A mostly helical surface that mixes aromatic and aliphatic side chains with polar ones poses a chemical problem: a binder has to cover the greasy parts without stranding groups that need hydrogen bonds. Here that surface belongs to a bacterial DUF1016 N-terminal domain-containing protein, and the binder is a 117-residue nanobody.

The target sequence, possibly one domain of the protein, is: MKKDDITALYTPDFIQEIKRIVTNARQKAYAAINSAMVEAYWQMGKRIVEQEQQGKDRADYGSQLLKSLSKELTAEFGKGFPVNSLYYFRQFYLAFPEKLPTAWGILTCHITSVC

The starting nanobody is: QVQLVESGGGLVQSGDSLRLSCTASGRSIIGYLTGWYRQAPGKRRELVADIFIFDMTHYADSVKGRFTISRDNTKDTVYLQMNSLKPEDTAVYYCNADAPFLGEEYWGKGTQVTVSS

The two are predicted to dock like this:
């Protein structure tokens, strides 16, 4: 860079400050996305379990429910909702049936690896 | 953008062990459903194992008891420990990371595992 032809537009400190602002903003945005995903996992799990309770007297209802739900979600939202994922959402809710655990430091630690 | 890079594949003999690694770069994939798929020549890609939040795991019946999936979130890395390998485990192994609520899914390029009898 020819500093003699153009007075330096800024110091290295300025560039580092701007880069830090961008990095901090990206980290905050990503943390918010992760929190929203975890809440969705829990809420879907809750509704799946509630629905299973309504059909518990029928043989194979739970497995048929997840297969049918996976087909419906795939038809509308595309891939990403295989039966295995729906089963994980169910298991997540069953692990924390009283309330969404986003207020728990343990959940944040496990999701973000920030302890 | 996220890039997934697999490593640890190779040629081994029946009964040997291998450890595959998949490292994410770009953005963190913490919170994604991540896992391993494999595809043998002429066959469909099949799930081998995946891992979810709180280290919830799932395995294909054909690998239960022999393979173990694990994760190190500080390195953005997912591992597949493959013990008691059999010739039928021969395949290209692919890492996958999926966040359906974001419409994001990523695949690695794969690593070859060959198990000779």
């Amino acid at each position: 860079m020819k500093k003699d032809d153009i007075t330096a537009l800024y110091t290295p400190d300025f560039i580092q400050e701007i880069k830090r602002i961008v990095t901090n903003a990206r980290q905050k945005a990503y943390a918010a996305i992760n929190s929203a995903m975890v809440e969705a996992y829990w809420q879907m799990g809750k509704r799946i379990v509630e629905q299973e309770q309504q059909g518990k007297d029928r043989a194979d209802y739970g497995s048929q429910l997840l297969k049918s739900l996976s087909k419906e979600l795939t038809a509308e939202f595309g891939k990403g909702f295989p039966v295995n994922s729906l089963y994980y959402f169910r298991q997540f809710y069953l692990a924390f049936p009283e309330k969404l655990p986003t207020a728990w430091g343990i959940l944040t630690c496990h999701i973000t690896s920030v302890c | 953008q996220v890039q997934l890079v697999e490593s640890g594949g190779g040629l081994v003999q029946s009964g040997d062990s291998l450890r595959l690694s998949c490292t994410a770069s770009g953005r963190s994939i913490i919170g994604y459903l991540t896992g391993w798929y494999r595809q043998a020549p002429g066959k469909r890609r099949e799930l081998v194992a995946d891992i979810f939040i709180f280290d919830m795991t799932h395995y294909a019946d054909s690998v239960k008891g022999r393979f173990t999936i694990s994760r190190d979130n500080t390195k953005d890395t997912v591992y597949l420990q493959m013990n008691s390998l059999k010739p039928e485990d021969t395949a290209v192994y692919y890492c996958n990371a999926d966040a359906p609520f974001l419409g994001e899914e990523y695949w690695g390029k794969g690593t070859q595992v060959t198990v000779s009898s």

All structures are computed, and every effect on binding is inferred from those models rather than measured. Residues are numbered sequentially along each chain, not by an antibody scheme. Swaps are always in the binder, and each variant is made from and compared with the template, the best design so far.

Carrying F52I, in CDR2, the binder forms a predicted interaction with the target that is weaker than the template's. F52 sits against the target's Y41, Y88 and F89, and with isoleucine the model cannot place the binder reliably. A flat ring probably suits these aromatic neighbors better than a branched chain does.

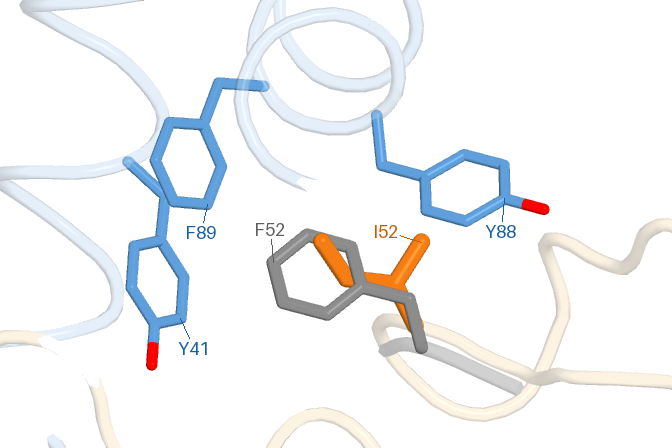
The F52I swap beside target Y41, Y88 and F89, with the old side chain gray, the new one orange and target residues blue. The close-ups each come from a single predicted structure, whose polar contacts are dashed; the discussion ignores those that don't recur across predictions.

Think of S28T/P100E as a neutral edit for predicted binding. In CDR1, S28 has no consistent partner, and threonine only grazes the target's N34. In CDR3, glutamate gives up proline's contact with target G80, keeps F81, adds P82 and hydrogen-bonds to S85. That bond may merely repay the cost of taking a carboxylate out of water. The template stays.

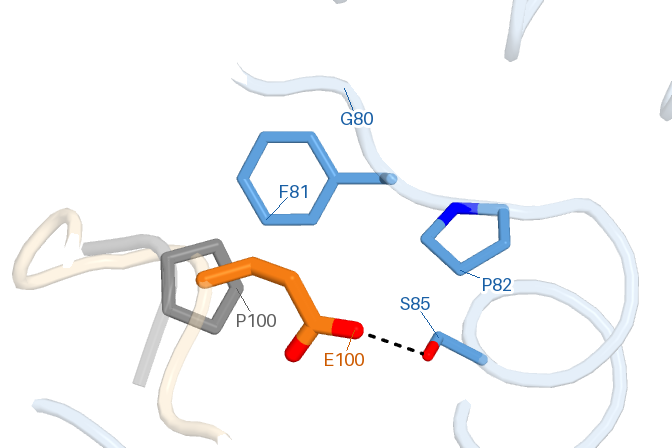
P100E with target G80, F81, P82 and S85.

Bearing the F54L substitution in CDR2, the binder is predicted to bind more strongly. Phenylalanine touches the target's F92, F96 and L107, while leucine keeps only F92 and F96. The contacts do not explain the gain, though a flexible hydrophobic chain may fit more comfortably. This variant becomes the template.

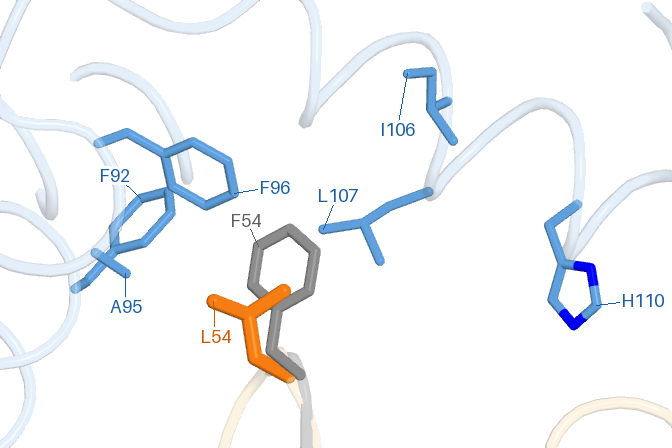
F54L among target F92, A95, F96, I106, L107 and H110.

Under F52T, the computed affinity moves sharply downward. The ring that lies against target Y41, Y88 and F89 is gone, and no dependable pose emerges. Threonine is small and partly polar, so it likely covers little of this aromatic patch.

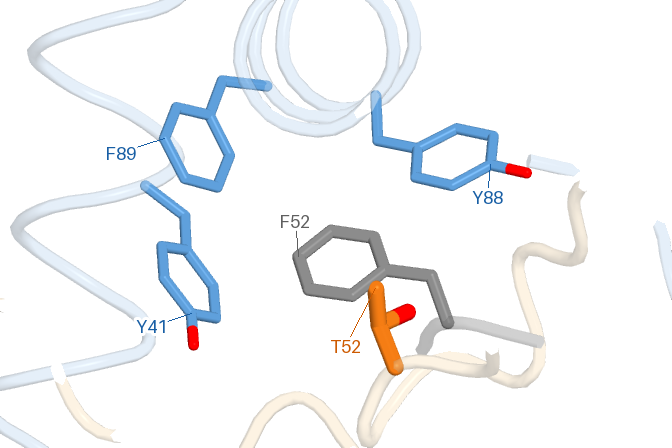
F52T beside target Y41, Y88 and F89.

The P100A change is neutral for modelled binding. Alanine retains the contact with target G80 but not F81, while the binder's I53 picks up target I111. Proline's rigid ring seems dispensable, but the template is unchanged.

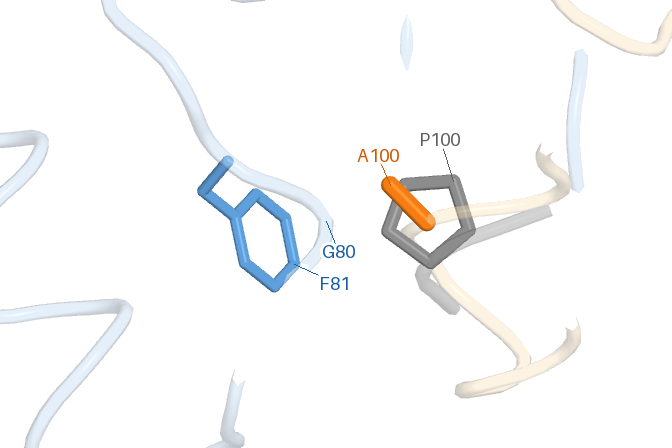
P100A next to target G80 and F81.

Carrying I53T/A99P, the binder is expected to engage the target more weakly than the template does. In the template, I53 of CDR2 rests on target F92 and A99 of CDR3 just brushes target M37; the variant's placement is uncertain. Threonine adds a hydroxyl at a greasy contact and proline constrains the backbone, so either could be responsible.

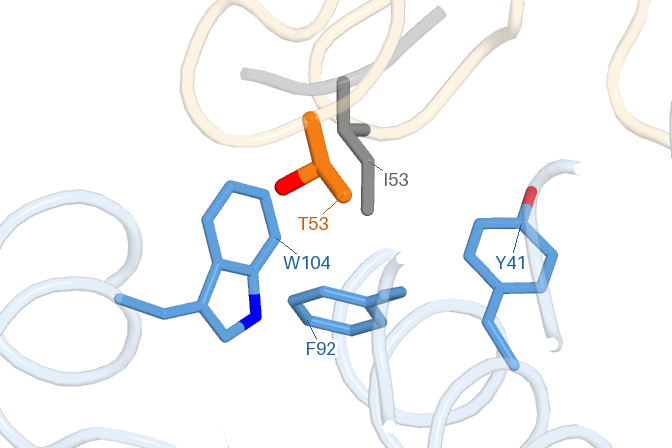
I53T with target Y41, F92 and W104.

Think of F52V as a large downgrade to predicted binding. Once more, removing the ring from target Y41, Y88 and F89 leaves no trustworthy pose. Valine resembles threonine in shape but has no hydroxyl, so polarity alone cannot explain the losses here. Isoleucine, threonine and valine all branch close to the backbone and lack phenylalanine's reach and flat face.

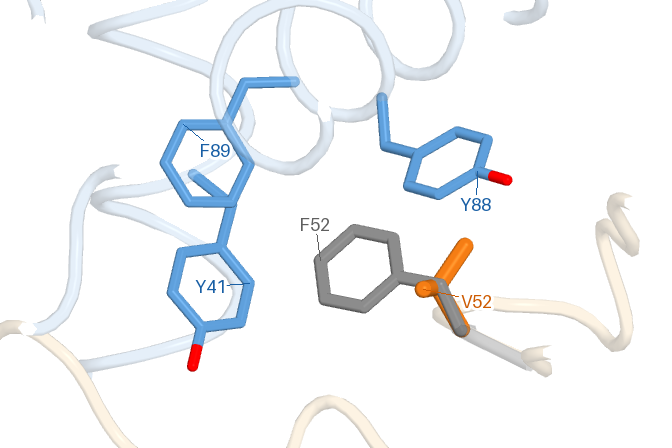
F52V beside target Y41, Y88 and F89.

Bearing F52V/L54I, the binder is predicted to bind far less strongly. The template's F52 meets the same aromatic trio and its L54 meets target F92 and F96, but this variant cannot be positioned with confidence. Since F52V alone already causes a large drop, we learn little about isoleucine at 54.

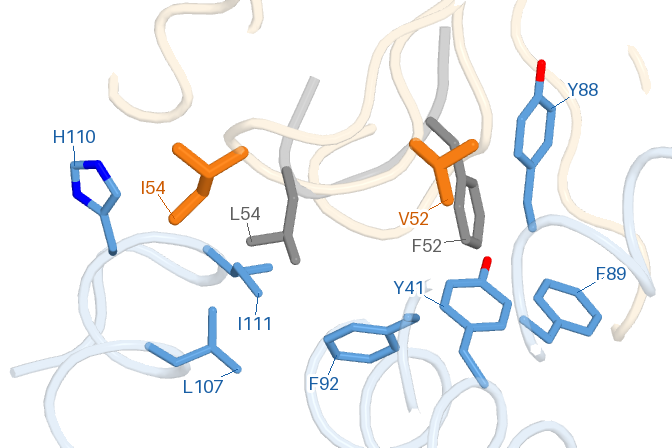
F52V/L54I with target Y41, Y88, F89, F92, L107, H110 and I111.

Under F101L, in CDR3, the computed affinity barely moves. Phenylalanine contacts target A40, Y41, M44 and F81, whereas leucine contacts M37, Y41 and F81. Elsewhere, the binder's R27 gains a hydrogen bond to target Y30 and its I30 reaches target T112, while its G31 loses a backbone hydrogen bond to target Y41. This hydrophobic spot apparently does not require a ring. The swap is not kept.

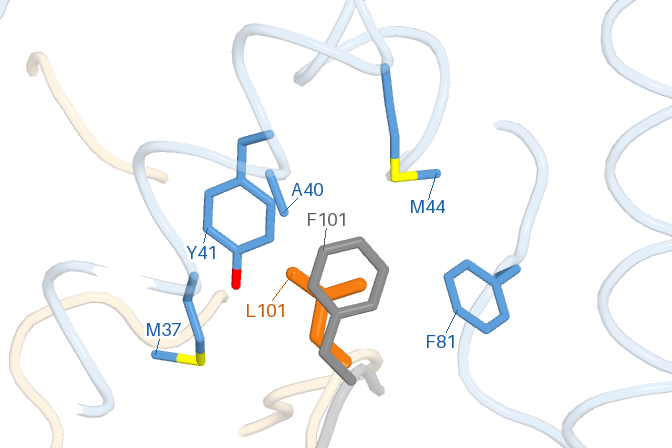
F101L among target M37, A40, Y41, M44 and F81.

The I30W change in CDR1 helps predicted binding. Isoleucine touches only target I111, whereas tryptophan spreads across N34, V38, A103, I106 and L107. The broad indole plausibly buries nonpolar surface that the shorter chain cannot reach. W30 joins the template.

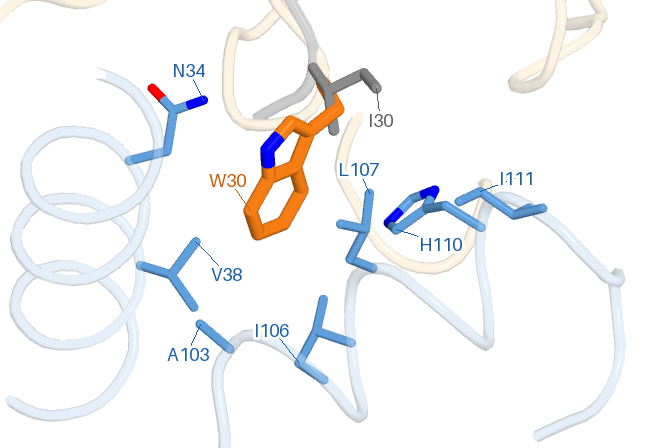
I30W with target N34, V38, A103, I106, L107, H110 and I111.

Carrying Y32W, also in CDR1, the binder forms a stronger modelled interaction than the template does. Tryptophan preserves tyrosine's contact with target M37 and adds a hydrogen bond to target N34, which also gains a backbone hydrogen bond with the binder's S28. Some contacts lapse: binder W30 with target L107, binder N73 with target H110, and the hydrogen bond from binder D50 to target N84. Better anchoring around N34 seems to outweigh them, and W32 is carried forward.

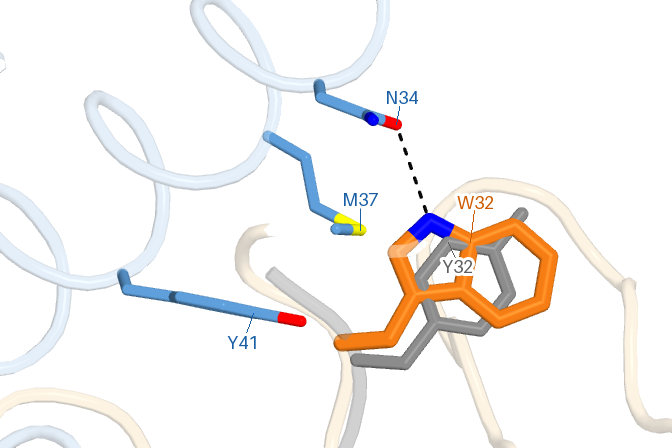
Y32W near target N34, M37 and Y41.

Think of W32H/D55T as a downgrade to expected binding. Histidine only skims target N34 and M37, and in CDR2 threonine loses the hydrogen bond and packing that D55 makes with target H110. The backbone hydrogen bond to target N34 passes from the binder's W30 to its G31, and its F52 gains target F92. Both swaps give up a polar anchor, so the blame cannot be divided.

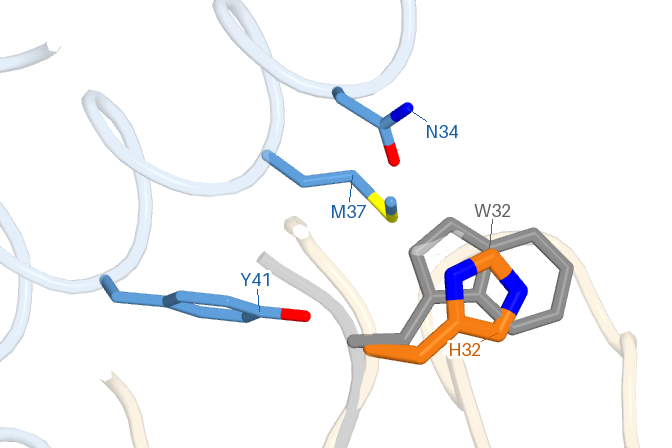
W32H near target N34, M37 and Y41.

Bearing L33I/F101L, the binder is predicted to hold the target more strongly. In CDR1, isoleucine adds target S85 to leucine's contact with Y88. L101 keeps target M37, A40 and Y41, drops M44, F81 and F89, and forms a backbone hydrogen bond with Y41. The binder's D50 gains a backbone hydrogen bond with target Y88 and its P100 reaches target F81, while its G31 and A99 let go of target Y41 and M37, respectively. F101L was neutral on an earlier template, which points toward L33I or the combination without settling the matter. Both swaps enter the template.

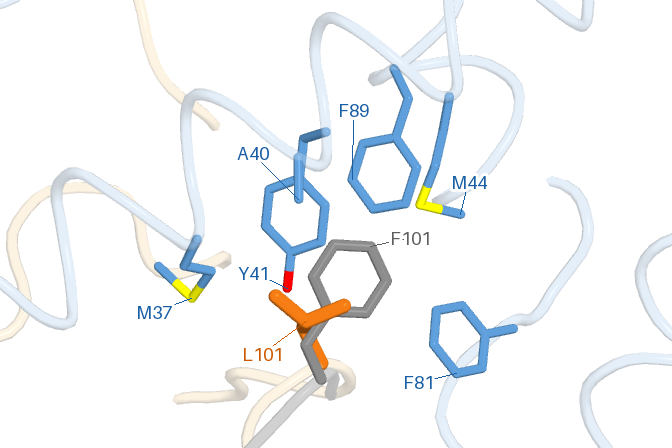
F101L among target M37, A40, Y41, M44, F81 and F89.

Under I53L/P100A, the computed affinity moves upward. Leucine holds target F92, as isoleucine does, and adds V38; alanine keeps proline's contacts with target G80 and F81. The binder's I33 now reaches target F89 and its L54 reaches target C109 and H110, although its L101 loses the backbone hydrogen bond to target Y41. Closer hydrophobic packing by CDR2 is a reasonable explanation, given that P100A was neutral earlier, but I53L is not tested alone. The pair is carried forward.

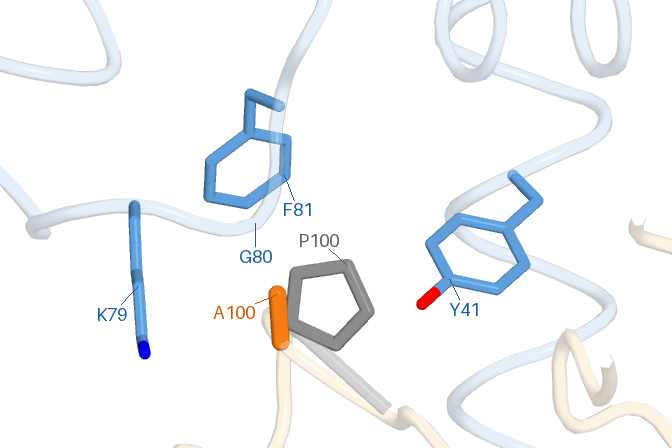
P100A with target Y41, K79, G80 and F81.

The L101W change badly hurts predicted binding. Tryptophan still meets target M37 and Y41 but trades A40 for A36, and the binder's L54 loses target H110. This position accepts phenylalanine and leucine, so the indole is probably too bulky to seat as they do.

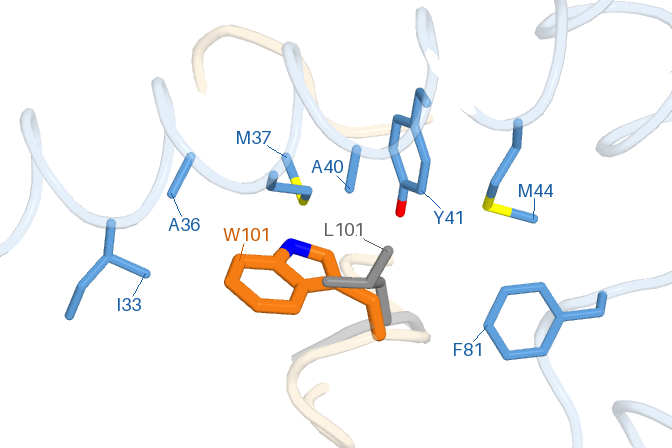
L101W among target I33, A36, M37, A40, Y41, M44 and F81.

Carrying L54S, the binder forms a far weaker predicted interaction than the template. Leucine nestles among target F96, I106, C109 and H110, while serine scarcely reaches target W104. The whole pose shifts, with the binder's W30 leaving target A103 and I106 and its I33 leaving target F89. Leucine's advantage over phenylalanine is therefore no general preference for small residues: this position seems to need hydrophobic bulk.

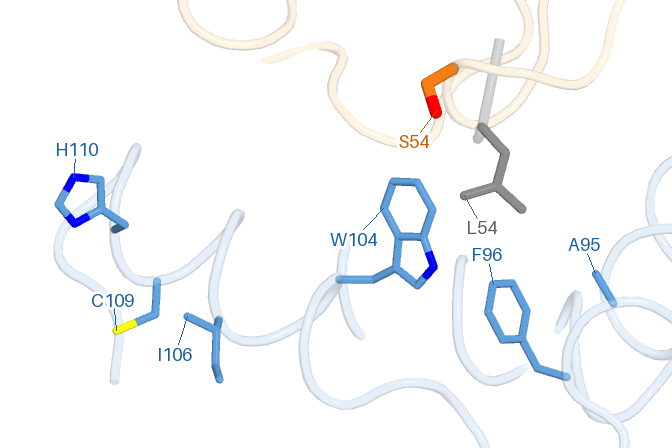
L54S with target A95, F96, W104, I106, C109 and H110.

Think of D55G/L102G as a steep downgrade to modelled binding. The swaps remove D55's grip on target H110 and, in CDR3, L102's cover over target I33 and M37, and the model finds no convincing arrangement. Glycine also loosens both loops, and the effects cannot be separated.

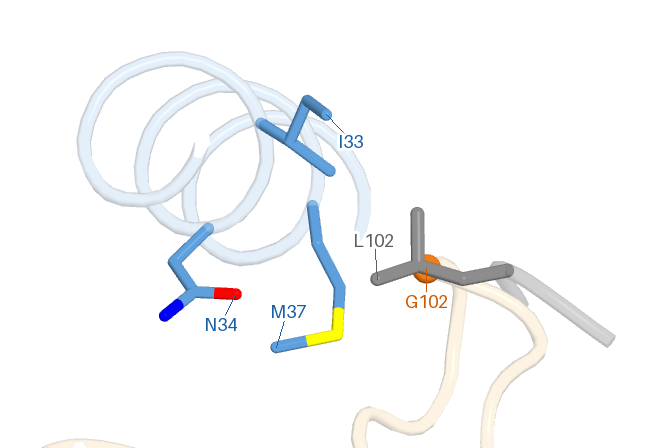
L102G near target I33, N34 and M37, with the variant laid onto the earlier design's pose.

The best design overall carries I30W/Y32W/L33I/I53L/F54L/P100A/F101L. It is predicted to bind far more strongly than the starting nanobody, with a confidently modelled interface.

Its sequence is: QVQLVESGGGLVQSGDSLRLSCTASGRSIWGWITGWYRQAPGKRRELVADIFLLDMTHYADSVKGRFTISRDNTKDTVYLQMNSLKPEDTAVYYCNADAALLGEEYWGKGTQVTVSS

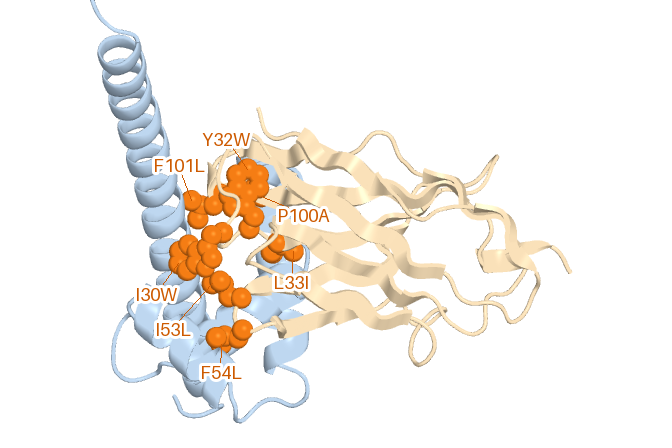
The whole final complex, with the target pale blue, the binder pale orange and side chains that differ from the start as orange spheres.

The predictions favor a hydrophobic core with side chains matched in size to each spot. Its clearest requirement is the binder's F52, an aromatic ring against target Y41, Y88 and F89. Leucine suits binder position 54, among target F96, I106, C109 and H110, and leucine or phenylalanine suits 101, by target M37 and Y41. Tryptophan is favored at 30, over target V38, A103 and I106, and at 32, where it can both cover target M37 and hydrogen-bond to N34. The binder's I33 and L53 add packing, though each is supported only as part of a pair, and position 100 is tolerant.

The models also suggest preserving the binder's D55 against target H110 and its L102 over target I33 and M37, again on paired evidence. Its D50, M56 and H58 around target Y88, and the salt bridge from its E105 to target K79, are part of the interface but untested. What the predictions disfavor is a short branched residue at binder position 52, a small polar one at 54, tryptophan at 101, and cutting both 55 and 102 back to glycine.